# An antibody Fv against a Pseudomonas nuclear transport factor 2 family protein

The target, a nuclear transport factor 2 family protein from Pseudomonas or possibly one domain of it: MPIPPDVLIARQIQWDVLVDAYLTQAAKVGDRDAASVFLDRAGVIADGTTIATPQVTTVDEKEGFILLRSVCGNDHYVIANWLASQEHLNACS

The starting antibody Fv, with heavy (VH) and light (VL) variable domains: VH: QVQLQQSGPRLVRPSQTLSLTCAISGDSISSSNFIWSWIRQSPSRGLEWLGRTYYQLGWKNDYAVSVKSRITVNPDTSRNQFTLQLNSVTPEDTALYYCARAELFRPPLDIWGQGTLVTVSS VL: QSALTQPASVSGSPGQSITISCTGTSSDDVNLDFASWYQQHPDKAPKVLLYEVNKLSSGVSSRFSGSKSGNTASLTISGLQAEDQADYHCSSVKKDGITVFGGGTKLTVL

The site combined strands and loops of the target. The strands supplied Ala21, Arg32, Ala34, Val37, Thr49 to Ala52, Asn74, Asp75 and Tyr77, and the loops supplied Asp20, Asp40 to Ile45, Pro54 and Gly73. Antibody residues are marked VH or VL and numbered sequentially along each chain.

Nothing was tested at the bench, so all structures and effects on binding are computed predictions. Each trial made one change to the best design so far, called the parent.

## The CDR3 loops at target Ala42 and Asp75

Trial 1 changed VL lysine 94 to leucine in CDR-L3, where the lysine only grazed target Ala42. The variant ranked about level with the parent, which was retained. Leucine made the same glancing contact, suggesting that the charge at this position mattered little.

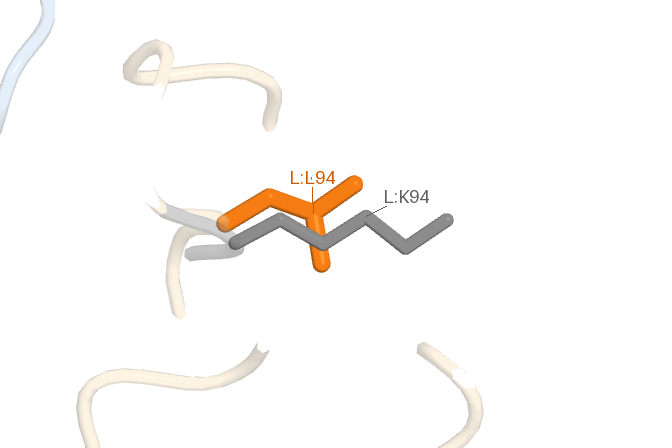
VL lysine 94 to leucine, with the old side chain gray and the new one orange; target residues, blue in close-ups, are too distant to appear here. Here and below, any dashes link polar atoms that lie close in one sampled model; some don't hold up in repeat predictions, and the text doesn't count them.

Trial 2 changed VH arginine 106 to aspartate in CDR-H3. The arginine lay against target Gly73, hydrogen-bonded to its backbone and formed a salt bridge with target Asp75. Predicted affinity decreased sharply, and the change was dropped. The variant could not be placed reliably on the target. A likely cause was that an attractive ion pair had given way to two carboxylates that would repel each other.

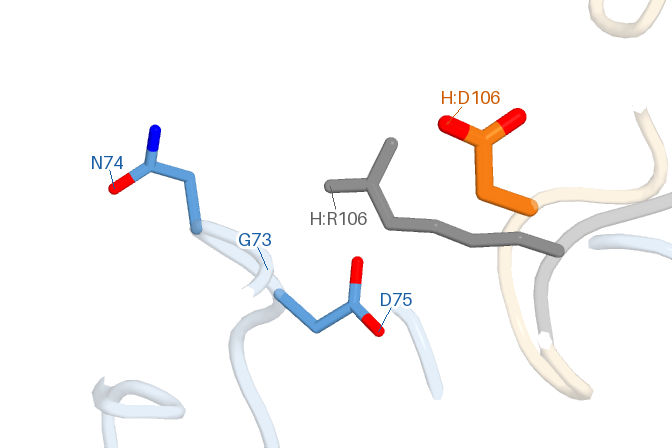
VH arginine 106 to aspartate, overlaid on the parent's pose beside target Gly73, Asn74 and Asp75.

## Around target Ala52, Asp75 and Gly43

Trial 3 changed VH glutamine 56 to tryptophan. This CDR-H2 glutamine rested on target Ile51 and made a hydrogen bond to the backbone of target Ala52. The result was a much poorer predicted binder and was discarded. No dependable model of the complex emerged. The rigid indole may have been too bulky beside the strand, or unable to reproduce the amide's hydrogen bond.

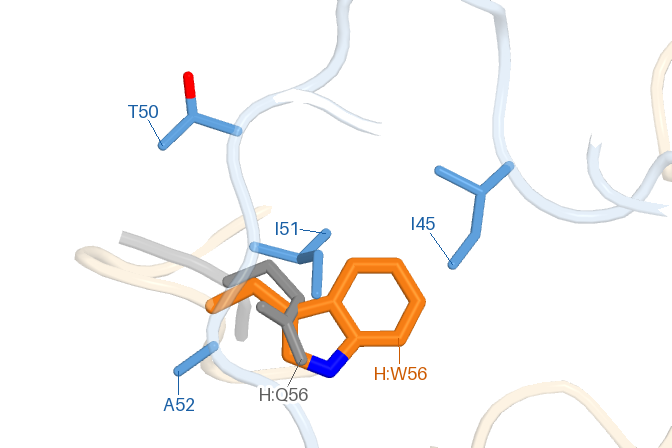
VH glutamine 56 to tryptophan, with target Ile45, Thr50, Ile51 and Ala52.

In trial 4, the change was VH serine 32 to threonine in CDR-H1. The serine made only marginal contact with target Arg32 and Ala52. The variant ranked better and became the parent. Threonine settled against target Ala52, probably because its extra methyl group supplied nonpolar surface while the hydroxyl was preserved.

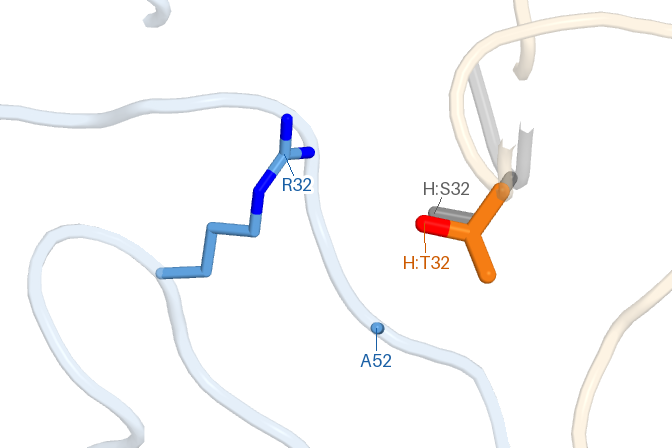
VH serine 32 to threonine, with target Arg32 and Ala52.

Trial 5 changed VH arginine 106 to serine. In this parent, the arginine touched target Gly73 and paired with target Asp75. The change was predicted to impair binding and was not kept. Serine held no consistent contact with the target. The penalty was milder than with aspartate, as would be expected if serine merely removed an attraction whereas aspartate also added repulsion.

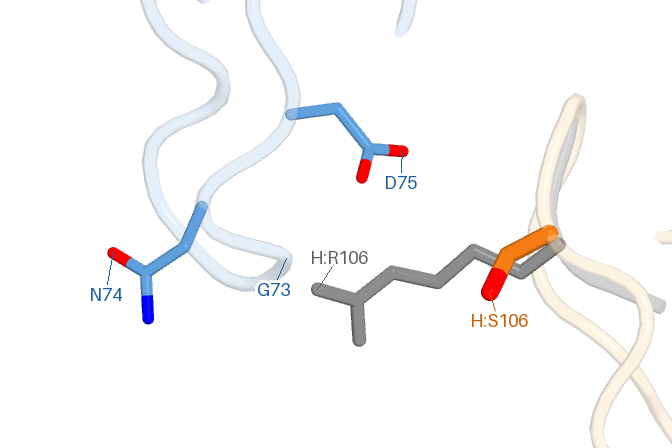
VH arginine 106 to serine, near target Gly73, Asn74 and Asp75.

Trial 6 changed VH glutamine 56 to tryptophan in the parent that now carried VH Thr32. The glutamine still met target Ile51 and bonded to the backbone of target Ala52. The variant ranked far lower and was set aside. Once more its position on the target was uncertain, so the difficulty seemed to belong to the substitution itself, whether VH position 32 held serine or threonine.

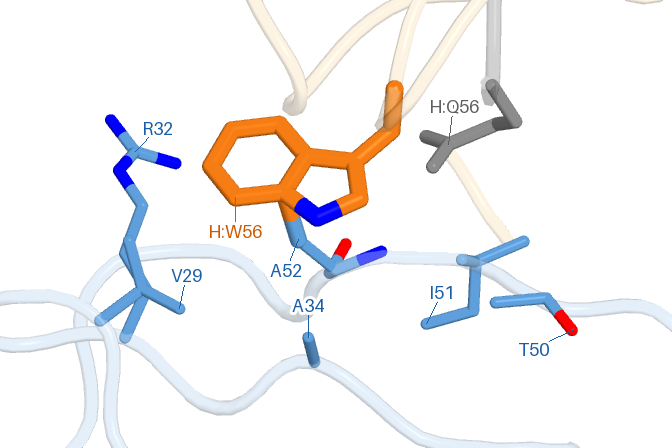
VH glutamine 56 to tryptophan, with target Val29, Arg32, Ala34 and Thr50 to Ala52.

Trial 7 changed VL glycine 97 to methionine in CDR-L3. The glycine's main chain was hydrogen-bonded to that of target Gly43. Predicted affinity decreased greatly, and glycine stayed. The modelling gave no trustworthy bound arrangement. Glycine permits close backbone approaches and unusual torsion angles, and a methionine side chain could have interfered with either.

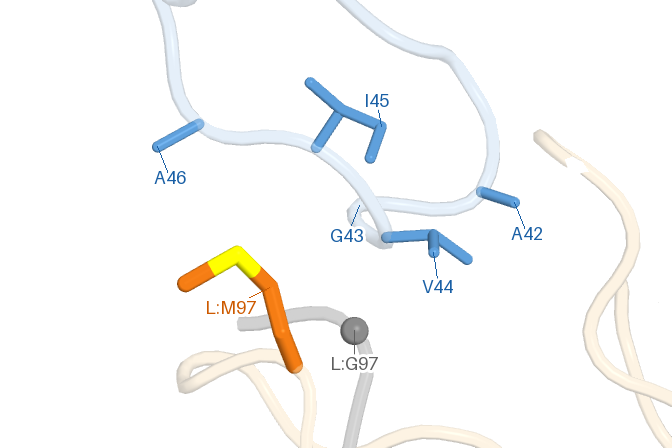
VL glycine 97 to methionine, beside target residues Ala42 to Ala46.

## Target Arg32, Arg41 and the surface around Ile45

Trial 8 changed VH asparagine 33 to aspartate in CDR-H1, where the asparagine formed a hydrogen bond with target Arg32. This change was predicted to improve binding greatly and was carried forward alongside VH Thr32. The contact became a salt bridge. Aspartate is nearly the same size and shape as asparagine, so it probably added attraction to the positive guanidinium group with little need for rearrangement.

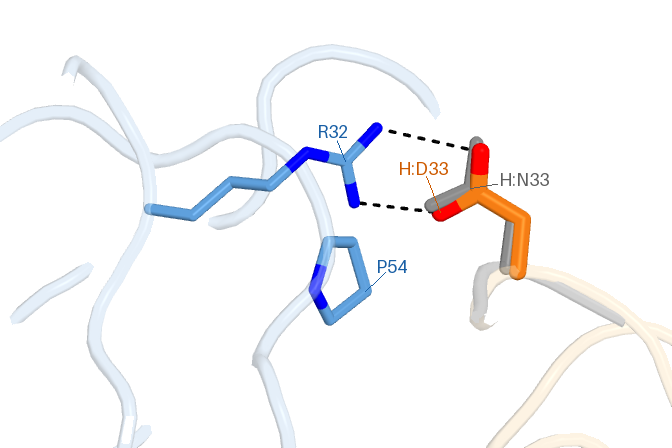
VH asparagine 33 to aspartate, with target Arg32 and Pro54.

In trial 9, the change was VL phenylalanine 34 to serine in CDR-L1. The ring lay across target Arg41 and Ala42. The variant ranked far worse and was rejected. Serine still reached Ala42 but lost Arg41, and VH Arg106 no longer pressed against target Asp75. VH Lys60 gained contact with target Thr49 and VL Asn31 bonded to the backbone of target Arg41, while VL Lys55 came near that arginine's like charge. Removing the ring probably cost a supporting surface and let the interface shift.

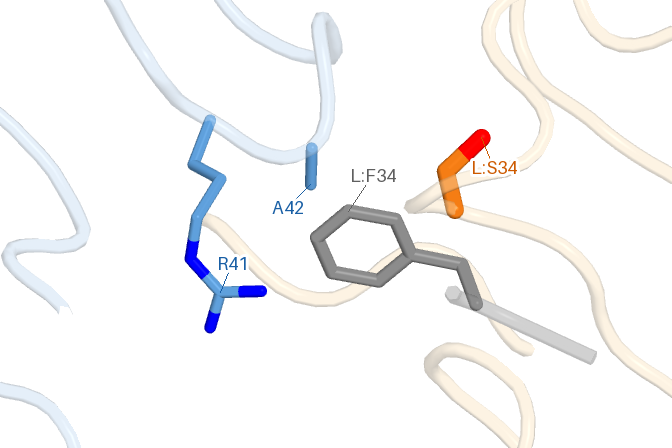
VL phenylalanine 34 to serine, with target Arg41 and Ala42.

Trial 10 changed VH phenylalanine 105 to valine. This CDR-H3 ring nestled among target Ala21, Val37, Asp40, Ile45, Ile51, Pro54 and Tyr77. Valine made a far poorer predicted binder, so the parent stood. No reliable structure was obtained for the complex. Although valine is also hydrophobic, it was presumably too short to fill this largely nonpolar pocket.

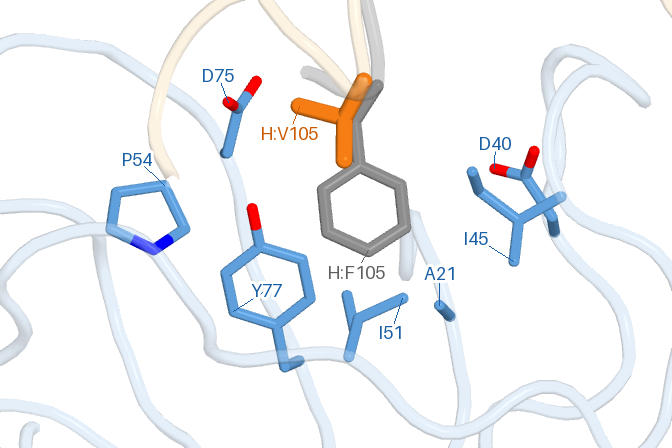
VH phenylalanine 105 to valine, among target residues including Ala21, Ile45, Ile51 and Tyr77.

## CDR-H2 and the Asp75 edge

Trial 11 changed VH arginine 52 to asparagine in CDR-H2. The arginine only brushed target Val44 in this parent. The variant ranked lower and was not adopted. Asparagine made no persistent target contact, but so small a loss does not readily explain the result. The arginine had bonded to the Val44 backbone in the starting design, so its reach may have mattered.

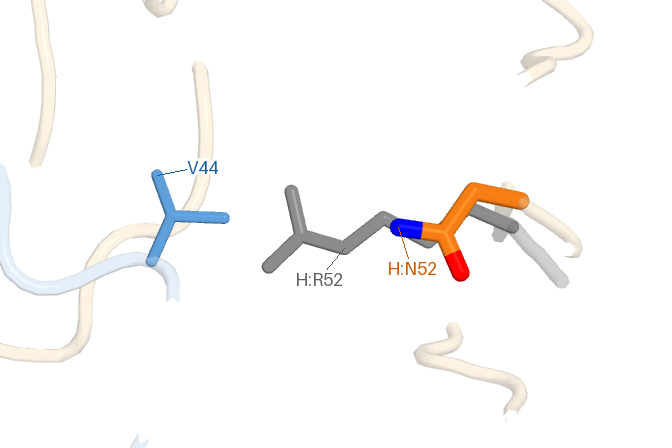
VH arginine 52 to asparagine, near target Val44.

Trial 12 changed VH leucine 57 to phenylalanine, also in CDR-H2, where the leucine leaned on target Thr50. Predicted affinity increased, and this variant became the parent. The ring kept the Thr50 contact and extended over target Ala34, Ile51 and Ala52. Its broad, flat face probably covered this mostly nonpolar strand surface more fully than branched leucine could.

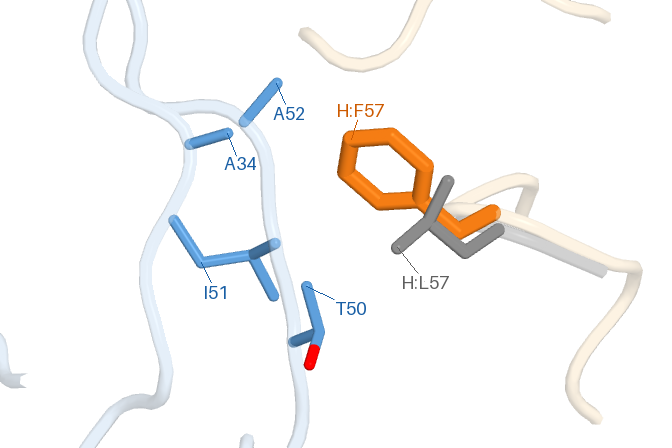
VH leucine 57 to phenylalanine, with target Ala34, Thr50, Ile51 and Ala52.

In trial 13, the change was VH arginine 106 to lysine. The arginine lay against target Gly73 and Asp75, with a hydrogen bond to the backbone of the first and a salt bridge to the second. Predicted affinity was essentially unchanged, and arginine was retained. Lysine gave up Gly73 but preserved both the packing and the salt bridge at Asp75, while VH Arg52 regained its bond to the backbone of target Val44. Taken with the serine and aspartate variants, this suggested that positive charge was the main requirement here.

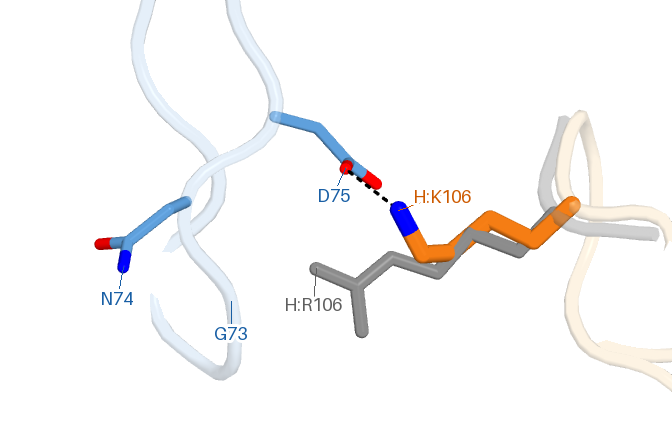
VH arginine 106 to lysine, beside target Gly73, Asn74 and Asp75.

Trial 14 changed VH lysine 60 to leucine in CDR-H2, where the lysine skimmed target Thr49. The two designs ranked about equally, so the parent was kept. Leucine touched Thr49 just as lightly, consistent with a peripheral position where neither side chain contributed much.

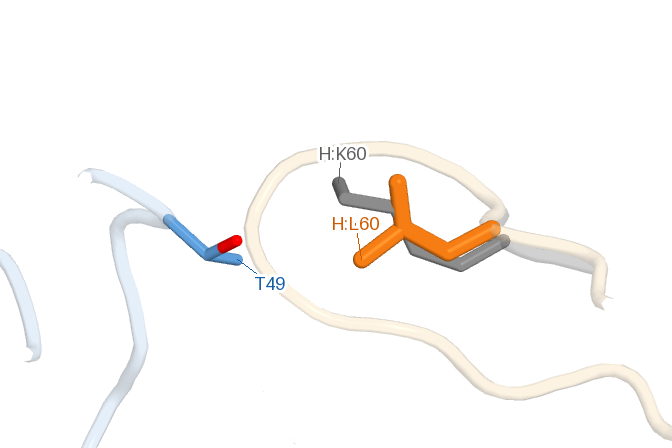
VH lysine 60 to leucine, near target Thr49.

Trial 15 changed VH phenylalanine 57 to glutamine. The ring covered target Ala34, Thr50, Ile51 and Ala52. The variant was a poorer predicted binder, and phenylalanine remained. Glutamine reached only Thr50, as leucine had, which supported the idea that wider coverage accounted for the ring's advantage.

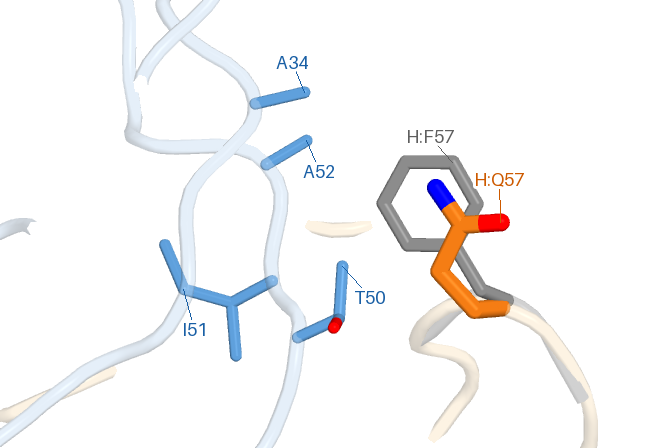
VH phenylalanine 57 to glutamine, with target Ala34 and Thr50 to Ala52.

## The target loop at Arg41 and Ala42

Trial 16 changed VL phenylalanine 34 to tyrosine, at the position resting on target Arg41 and Ala42. The change was predicted to impair binding and was dropped. Tyrosine kept both contacts and added hydrogen bonds to Arg41 and the Ala42 backbone, so the contacts alone do not explain the decline. Stripping water from the hydroxyl may have cost more than those bonds returned. The preserved ring could explain why the penalty was smaller than with serine.

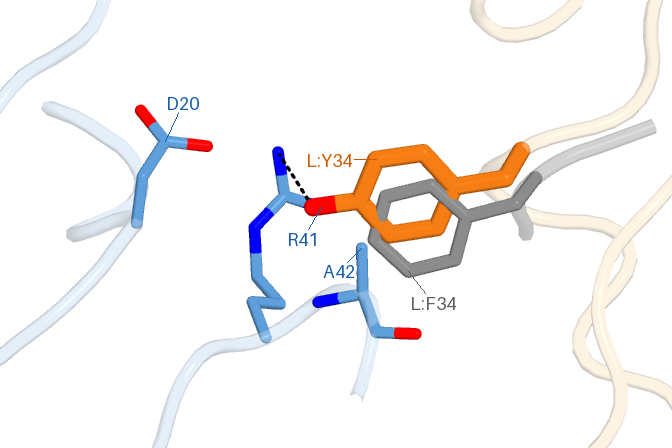
VL phenylalanine 34 to tyrosine, with target Asp20, Arg41 and Ala42.

Trial 17 changed VH proline 107 to asparagine in CDR-H3, where the proline sat against target Ala42. The variant ranked much worse and was discarded. Asparagine found no stable contact with the target, and VH Phe105 lost touch with target Ala21, although VL Asn31 gained a hydrogen bond to the backbone of target Arg41. Proline restricts the main chain, so besides its own packing it may have shaped the loop that presented VH Phe105.

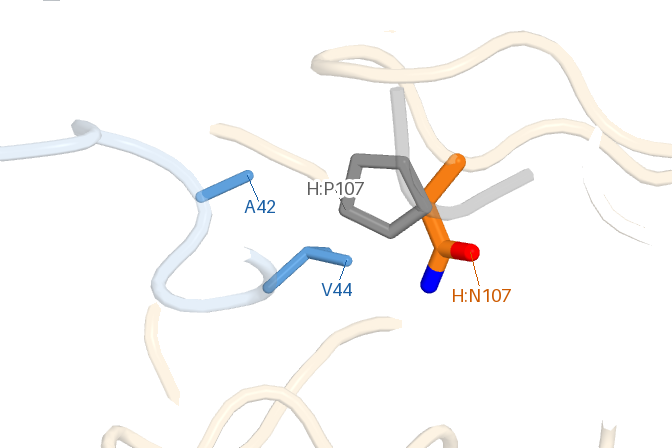
VH proline 107 to asparagine, with target Ala42 and Val44.

## The interface as a whole

The best design carried three changes: VH serine 32 to threonine, VH asparagine 33 to aspartate and VH leucine 57 to phenylalanine. It ranked far higher than the starting Fv, and its interface was predicted with confidence.

Its sequence: VH: QVQLQQSGPRLVRPSQTLSLTCAISGDSISSTDFIWSWIRQSPSRGLEWLGRTYYQFGWKNDYAVSVKSRITVNPDTSRNQFTLQLNSVTPEDTALYYCARAELFRPPLDIWGQGTLVTVSS VL: QSALTQPASVSGSPGQSITISCTGTSSDDVNLDFASWYQQHPDKAPKVLLYEVNKLSSGVSSRFSGSKSGNTASLTISGLQAEDQADYHCSSVKKDGITVFGGGTKLTVL

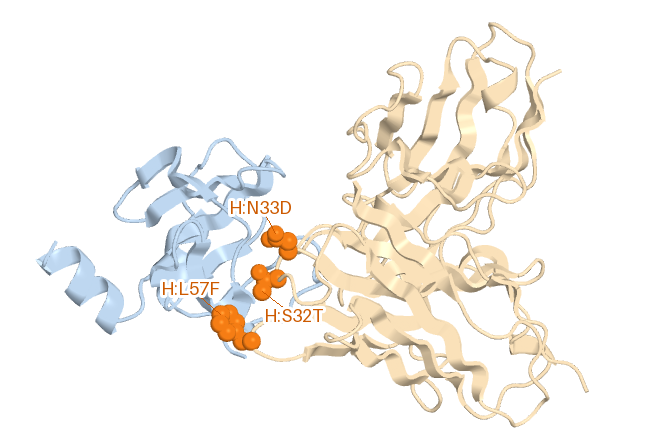
The final complex, with the target pale blue, the Fv pale orange and the side chains that differ from the start as orange spheres.

The predictions favored a binder with a large aromatic group, VH Phe105, in the target pocket lined by Ala21, Val37, Ile45, Ile51 and Tyr77. Phenylalanine was also preferred at VH 57, over target Ala34 and Thr50 to Ala52, and at VL 34, against target Arg41 and Ala42. Threonine at VH 32 added packing on target Ala52. VH Tyr54 and VH Leu104 touched target Ile45, and VL Glu52 paired with target Arg41 near the like charge of target Asp20, but these positions were not varied.

Around this packing, the predictions favored complementary charges: aspartate at VH 33 for target Arg32, and arginine or lysine at VH 106 for target Asp75. They also favored keeping VH Gln56, VL Gly97 and VH Arg52, which could each bond to the target backbone, and VH Pro107 against target Ala42. VL 94 and VH 60 accepted lysine or leucine about equally.

The changes to avoid, by these predictions, were replacing the contacting phenylalanines with smaller or more polar residues, removing the positive charge at VH 106, adding bulk at VH 56 or VL 97, and giving up the CDR-H3 proline. Extra hydrogen bonds did not by themselves ensure higher predicted affinity. The predicted gains came from modest changes that extended or strengthened a contact already present.